# A Nanobody Against HIT Domain-Containing Protein: Substitutions at the Interface

Target, HIT domain-containing protein: MENCIFCKIIKGELPSAKIYEDEETLAFLDIQPVQLGHALVIPKKHSDNFSQSLSEVINPLLHVCQKVGEAVKKGVAADGYNVSMNNGEAAGQIVHHLHFHVIPRYFNDGLKPWPHKKYKEGEIASVAAKITREL

Starting binder, a nanobody (VHH), numbered sequentially along the chain: QVQLQESGGGLVQAGGSLRLSCAASGSVTSNSVMGWYRQAPGKQREFVAISSVAYTLYAGSVKGRFTISRDNAKNTVYLQMNSLEPEDTAVYYCNVFNYTSIYWGQGTQVTVSA

This is the structural model for those sequences.
Amino acid sequence: MENCIFCKIIKGELPSAKIYEDEETLAFLDIQPVQLGHALVIPKKHSDNFSQSLSEVINPLLHVCQKVGEAVKKGVAADGYNVSMNNGEAAGQIVHHLHFHVIPRYFNDGLKPWPHKKYKEGEIASVAAKITREL
Amino acid sequence: QVQLQESGGGLVQAGGSLRLSCAASGSVTSNSVMGWYRQAPGKQREFVAISSVAYTLYAGSVKGRFTISRDNAKNTVYLQMNSLEPEDTAVYYCNVFNYTSIYWGQGTQVTVSA
Repeated sequence: MENCIFCKIIKGELPSAKIYEDEETLAFLDIQPVQLGHALVIPKKHSDNFSQSLSEVINPLLHVCQKVGEAVKKGVAADGYNVSMNNGEAAGQIVHHLHFHVIPRYFNDGLKPWPHKKYKEGEIASVAAKITREL
Repeated sequence: QVQLQESGGGLVQAGGSLRLSCAASGSVTSNSVMGWYRQAPGKQREFVAISSVAYTLYAGSVKGRFTISRDNAKNTVYLQMNSLEPEDTAVYYCNVFNYTSIYWGQGTQVTVSA
């Protein structure tokens, strides 16, 4: 897409710190990293978000996330990594080109977990039923 | 809107140096990527150097000879070009981009004579 920053990176119109590339997928370092080595894994075929992506786009992408995650862990001597994806603006998606984050993690790195909630009596079964109905 | 004004181009003999400047006006944030590209006659525009808060990248053809720097207080990016060669002759363009926006300058001519 002409207005997509990630499409321009794929075409070579904008530079990036590339770490992996094949016919379907590109991975490069994030310009605003949470940790040094924070990478993005994106499909070369433009897809706005996870909800609208075809399985042929998603399947190769997830395999590359595994390869990149292991390479990032070793390369920056991390203790682990997150693989995450923000689907939609409420989840924090700013660039409307499907991308997965690979974020290296270290014991005691100071990144805070999400706060937790509890279900009321009977609520978990009701919520599960509501979700199952939409499948 | 961001407006970009390049300066510092000109004619120089091979082996010489030039320093390009690009002043940005408008809403440039510190997390924007600022950089330099060039286009030689009959060729496609190519990447030269970029600077972000996180890292700096250089094209292989200029690494070791060119240095990008930026002054965030002035919203200005510089390209110090040393050991210039005739192959560096091109129009040099300033660029600023972030996740949502891309801006280009009008370019400044650099000519390196043998």

Every structure and outcome here is computed, not measured, so real binding could differ from what the predictions say.

## 1. A54V

Residue A54 sits in CDR2 of the nanobody, where its small side chain packs against P33 of the target. The substitution A54V keeps the position nonpolar but adds bulk. The design ranks worse than the parent sequence, which stays in place. The model no longer settles on a reliable placement, so there are no new contacts to compare. A likely reason is that this spot has little room for a larger side chain.

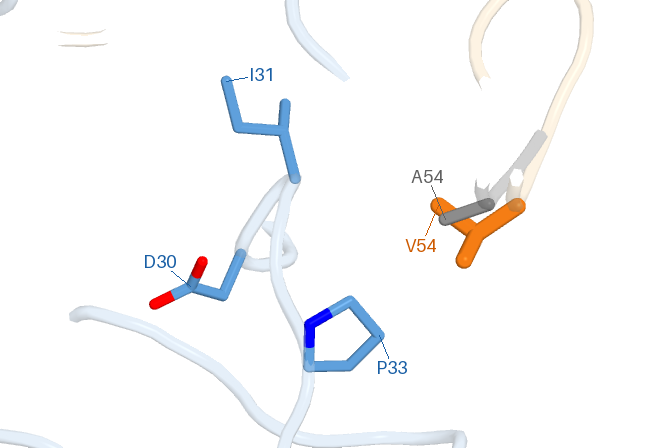
Close-up of A54V with target residues D30, I31 and P33; the old side chain is gray, the new one orange and the target's residues blue. Dashes in these pictures mark polar contacts in a single prediction; some don't hold up in repeat predictions, and the text doesn't count them.

## 2. L57F

L57, also in CDR2, lies against target residues S16 and A17. L57F replaces a branched aliphatic side chain with a larger aromatic ring. This design is expected to be a much weaker binder, and the parent sequence is kept. Again the variant has no dependable predicted pose. The ring may simply be too bulky for a place beside two small target residues.

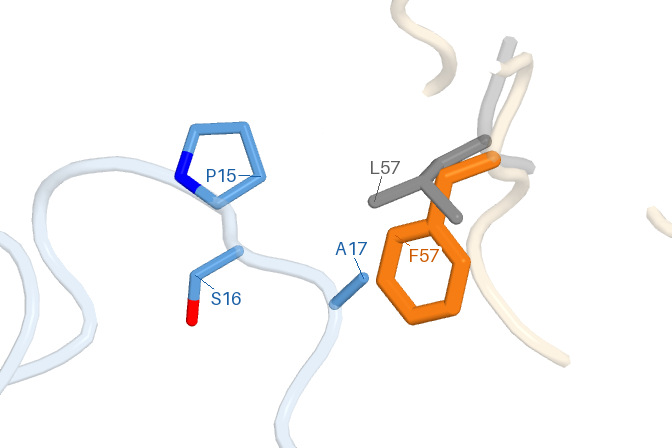
Close-up of L57F with target residues P15, S16 and A17.

## 3. I50N/F97I

Two nonpolar contacts change together. I50 in CDR2 packs on the target's P15, and F97 in CDR3 packs on its L14. I50N introduces a polar side chain, while F97I exchanges an aromatic ring for a smaller aliphatic group. The pair is predicted to be very harmful, and the parent sequence remains unchanged. With no trustworthy pose, the contacts cannot show which substitution matters more. Placing a polar group against a proline is a plausible part of the cost.

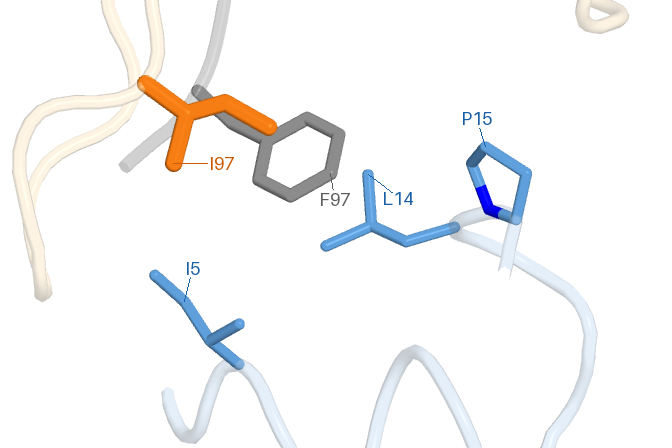
Close-up of F97I with target residues I5, L14 and P15.

## 4. S52Q/N95Q

Both positions lie at the edge of the contact surface: S52 in CDR2 touches the target's I31 only lightly, and N95 in CDR3 does the same with L14. Each becomes glutamine, which is polar like the original but longer. The design ranks far worse, so neither substitution is carried forward. The model offers no firm placement for the variant. The extra length may crowd the interface, though the two effects cannot be separated.

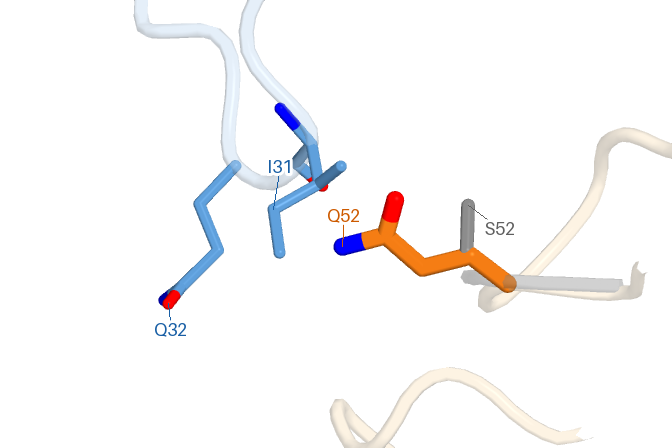
Close-up of S52Q, laid onto the earlier design's pose, with target residues I31 and Q32.

## 5. N31Y

N31 in CDR1 packs on Q32 of the target. N31Y puts a large aromatic side chain where a small polar one stood. The design ranks better and becomes the new parent sequence. Y31 still packs on Q32, and elsewhere the side chain of Y99 gains a hydrogen bond to the backbone of that same target residue, while L57 loses some of its packing on S16. The larger surface of tyrosine probably helps it cover Q32.

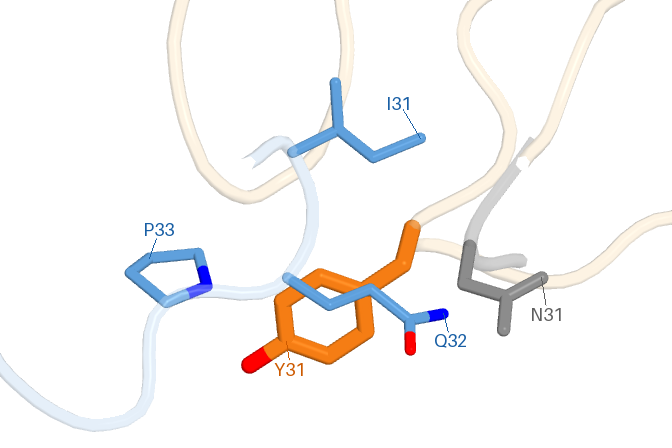
Close-up of N31Y with target residues I31, Q32 and P33.

## 6. I50V/Y55V

I50 packs on the target's P15, and its CDR2 neighbor Y55 packs on I31. Both become valine, a slight trim for isoleucine but the loss of a whole aromatic ring for tyrosine. The outcome is a large predicted loss, and the parent sequence stands. No pose is reliable enough to read contacts from. The missing ring at position 55 may account for much of the damage, but the shortened side chain at position 50 could contribute too.

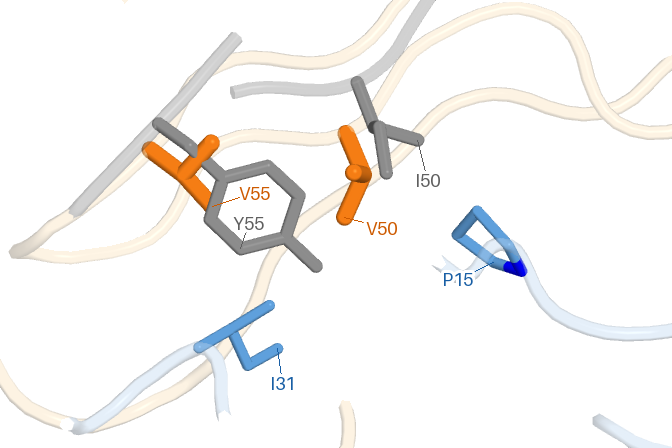
Close-up of Y55V and I50V with target residues P15 and I31.

## 7. Y55N/T100N

Y55 again packs on I31 of the target, while T100 in CDR3 makes only slight contact with I5 and I94. Asparagine replaces both. This design is expected to bind far more weakly, and it is set aside. Its pose is too uncertain to interpret. At position 55, a small polar side chain is a poor match for a nonpolar isoleucine, which is a reasonable partial explanation; the share due to T100N is unknown.

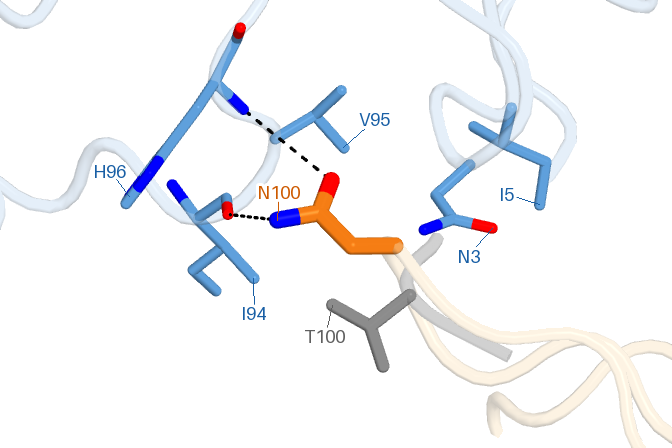
Close-up of T100N with target residues N3, I5, I94, V95 and H96.

## 8. V33I/N98H

V33 in CDR1 packs on the target's I31, and N98 in CDR3 lightly touches I5 and I31. V33I is a conservative substitution that adds a little bulk; N98H brings in a larger, ring-bearing side chain. Together they rank far worse, leaving the parent sequence as it was. The model finds no convincing pose. Both changes add size near the same target isoleucine, so crowding is possible, but neither can be blamed alone.

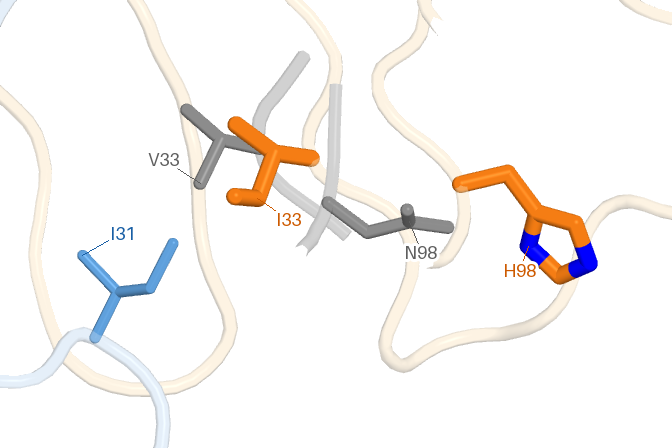
Close-up of V33I and N98H with target residue I31.

## 9. Y55F/L57M

Y55 packs on the target's I31, and L57 now has only light contact with S16 and A17. Y55F removes a hydroxyl group but keeps the ring, while L57M swaps a branched side chain for an unbranched, more flexible one. The pair is predicted to be helpful, and both substitutions join the parent sequence. F55 still packs on I31, M57 now packs on S16, and A54 loses its packing on P33. Methionine's flexibility may let it settle against S16, although the pair was tested as a unit.

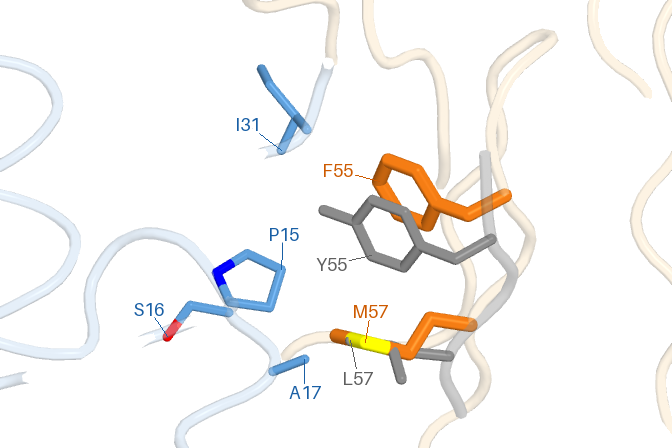
Close-up of L57M and Y55F with target residues P15, S16, A17 and I31.

## 10. Y99V

Y99 in CDR3 has the widest set of contacts in the interface. It hydrogen-bonds with D30 of the target and packs on I31, Q32, I94 and V95. Y99V leaves a much smaller, entirely nonpolar side chain. The design ranks far worse, and Y99 is retained. The variant yields no pose worth trusting. Since valine has neither a ring nor a hydroxyl, it cannot replace both the packing and the side chain's polar contact, which probably explains the size of the loss.

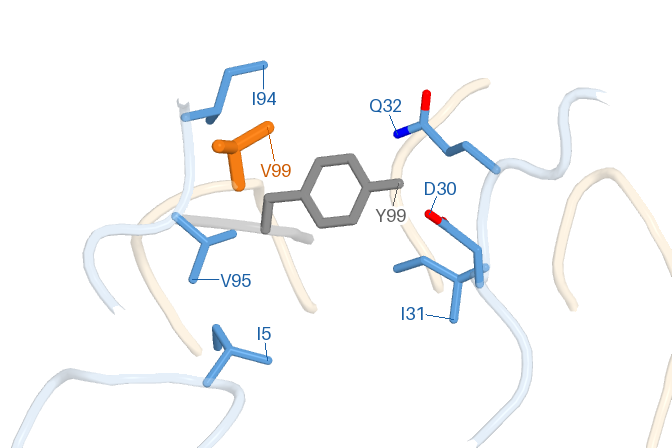
Close-up of Y99V, laid onto the earlier design's pose, with target residues I5, D30, I31, Q32, I94 and V95.

## 11. F97Y

F97 packs on the target's L14. F97Y keeps the aromatic ring and adds a hydroxyl group. The substitution is predicted to be harmless: the design ranks about level with the parent sequence, which is kept with F97. Y97 packs on both I5 and L14, but I102 gives up its own packing on I5. The gain and the loss may roughly cancel.

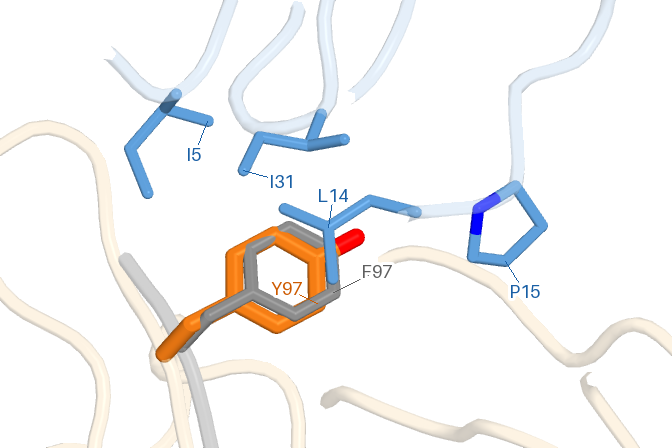
Close-up of F97Y with target residues I5, L14, P15 and I31.

## 12. Y31G/M57L

Y31 packs on Q32 of the target and M57 on S16. Y31G removes the side chain altogether, and M57L restores the leucine found in the starting binder. The design is expected to be a far weaker binder, so Y31 and M57 both stay. G31 makes only faint contact with I31 and Q32, and L57 only grazes S16; A54 regains packing on P33, which evidently does not compensate. The loss of aromatic surface at position 31 is a likely contributor.

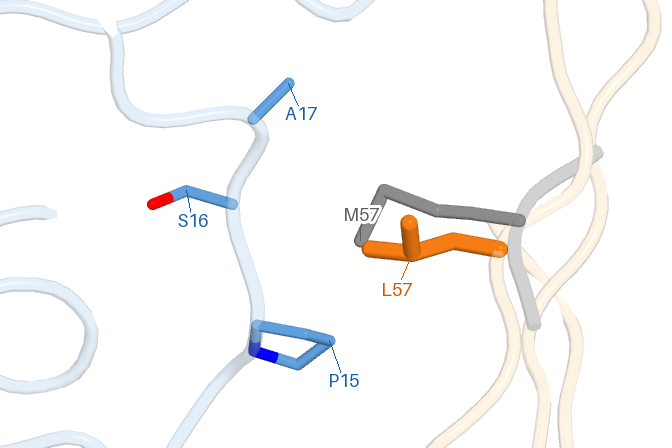
Close-up of M57L with target residues P15, S16 and A17.

## 13. A54P/I102L

A54 now touches the target's I31 and P33 lightly, and I102 in CDR3 packs on I5, K8 and L14. A54P introduces a rigid residue into CDR2, while I102L only shifts the branching of an aliphatic side chain. Together they are predicted to be severely harmful, and the parent sequence is unchanged. No pose emerges with confidence. Proline's rigidity could disturb the loop, but the contacts cannot divide the blame.

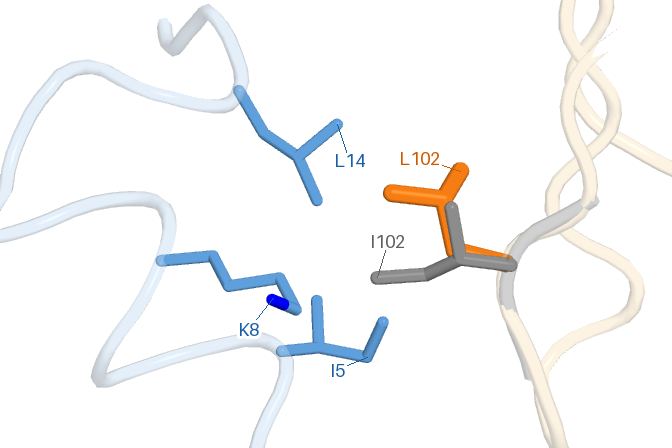
Close-up of I102L, laid onto the earlier design's pose, with target residues I5, K8 and L14.

## 14. Y31V

Here position 31 changes alone. Y31 packs on the target's Q32, and Y31V substitutes a small aliphatic side chain. The design ranks far worse, so tyrosine remains. V31 still packs on Q32, yet I102 loses its packing on L14. Valine offers less surface than tyrosine and no ring, which may matter here, but the contacts alone do not fully explain so large a drop.

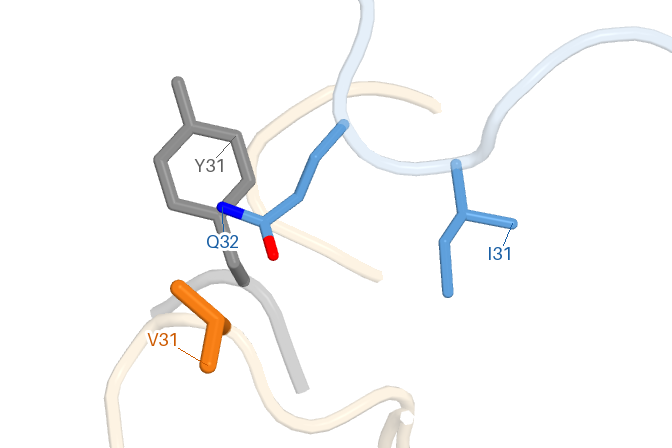
Close-up of Y31V with target residues I31 and Q32.

## 15. Y31W/S32D

Y31 packs on Q32 of the target, whereas its neighbor S32 has no steady contact with the target. Y31W enlarges the aromatic side chain, and S32D adds a negative charge. The design ranks better, and both substitutions enter the parent sequence. W31 packs on Q32 as tyrosine did, and D32 still makes no steady contact. Tryptophan's greater aromatic surface is a plausible source of the gain, but any effect of D32 is not resolved.

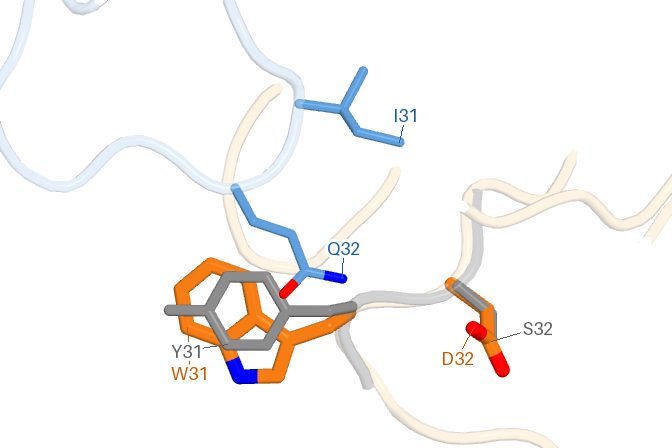
Close-up of Y31W and S32D with target residues I31 and Q32.

## 16. M57L

M57 packs on the target's S16. M57L, now tested by itself, returns the shorter, branched side chain. It is predicted to be harmful, and methionine is kept. L57 has only slight contact with S16. The reduced contact fits the weaker ranking, and suggests that methionine's longer, more flexible side chain suits this position better than leucine's.

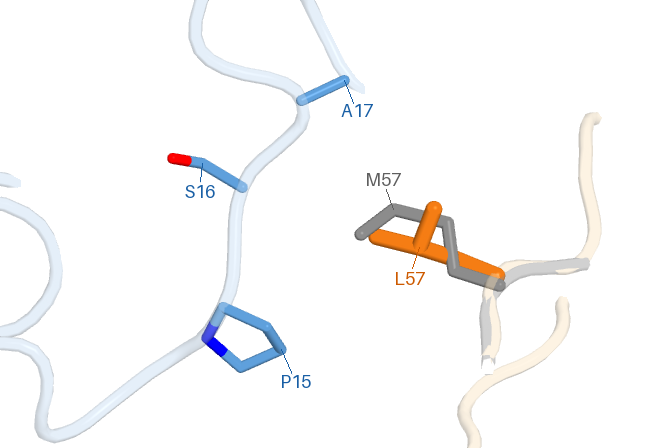
Close-up of M57L with target residues P15, S16 and A17.

## 17. M57F/N95K

M57 packs on S16 of the target, and N95 sits lightly against L14. M57F brings in a rigid aromatic ring, and N95K a long, positively charged side chain. The design ranks far worse, and neither substitution is adopted. The model cannot place it reliably. A bulky ring at position 57 and a charge beside a nonpolar leucine both look unfavorable, but their effects remain entangled.

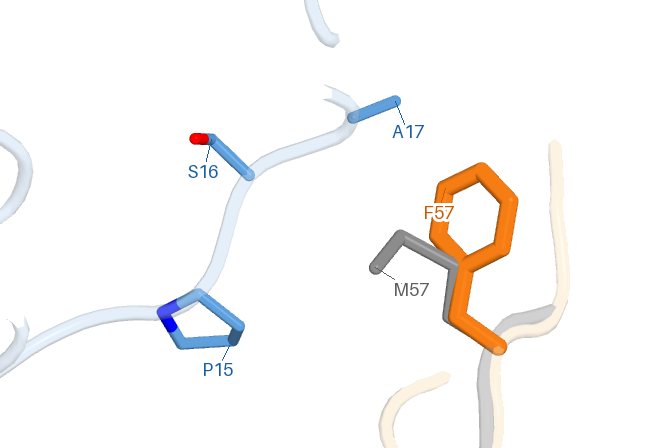
Close-up of M57F, laid onto the earlier design's pose, with target residues P15, S16 and A17.

## 18. A54L/F55W

A54 lightly touches the target's I31 and P33, and F55 packs on I31. Both side chains grow: A54L becomes a larger aliphatic group, F55W a larger aromatic one. This design is expected to be a much weaker binder, and the parent sequence holds. L54 does pack on P33 and W55 on I31, but M57 loses its packing on S16. The added bulk may displace that neighboring contact.

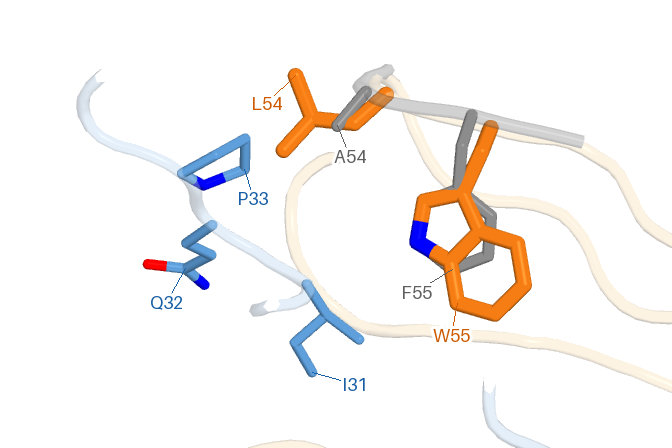
Close-up of F55W and A54L with target residues I31, Q32 and P33.

## The final design

The best design is the parent sequence that came out of Y31W/S32D. Relative to the starting binder it carries N31W, S32D, Y55F and L57M.

Final design: QVQLQESGGGLVQAGGSLRLSCAASGSVTSWDVMGWYRQAPGKQREFVAISSVAFTMYAGSVKGRFTISRDNAKNTVYLQMNSLEPEDTAVYYCNVFNYTSIYWGQGTQVTVSA

It ranks far better than the starting binder, and its interface is predicted with confidence.

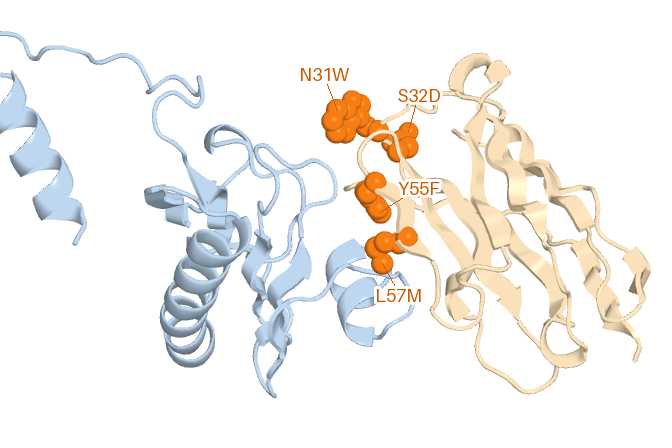
The whole final complex, with the target in pale blue, the binder in pale orange and the side chains that differ from the start as orange spheres.

## What this target wants from a binder

The predictions favor a largely nonpolar, aromatic-rich binder surface. At position 31, facing the target's Q32, a large aromatic side chain is preferred: tyrosine improves on asparagine, and valine is much worse than tyrosine. Tryptophan ranks higher still, though it arrived with S32D. Y99 appears central, joining a hydrogen bond with D30 to broad packing, and valine cannot stand in for it.

In CDR2, position 57 favors methionine against S16 over leucine, and phenylalanine fares badly there. Position 55 seems to want a phenylalanine-sized ring against I31, although each substitution there came with another. Position 54 is best left as alanine, since valine alone ranks worse and the designs with proline or leucine fell much further.

Position 97 accepts either phenylalanine or tyrosine near L14. V33 against I31, I50 against P15, and I102 against I5, K8 and L14 are best kept, with less certainty because they changed only in pairs. The same caution applies to the lightly touching positions 52, 95, 98 and 100, where every design with a longer, charged or otherwise altered polar side chain lost ground. Overall, the predictions advise against added bulk in the tight parts of CDR2, and against giving up aromatic surface at positions 31 and 99.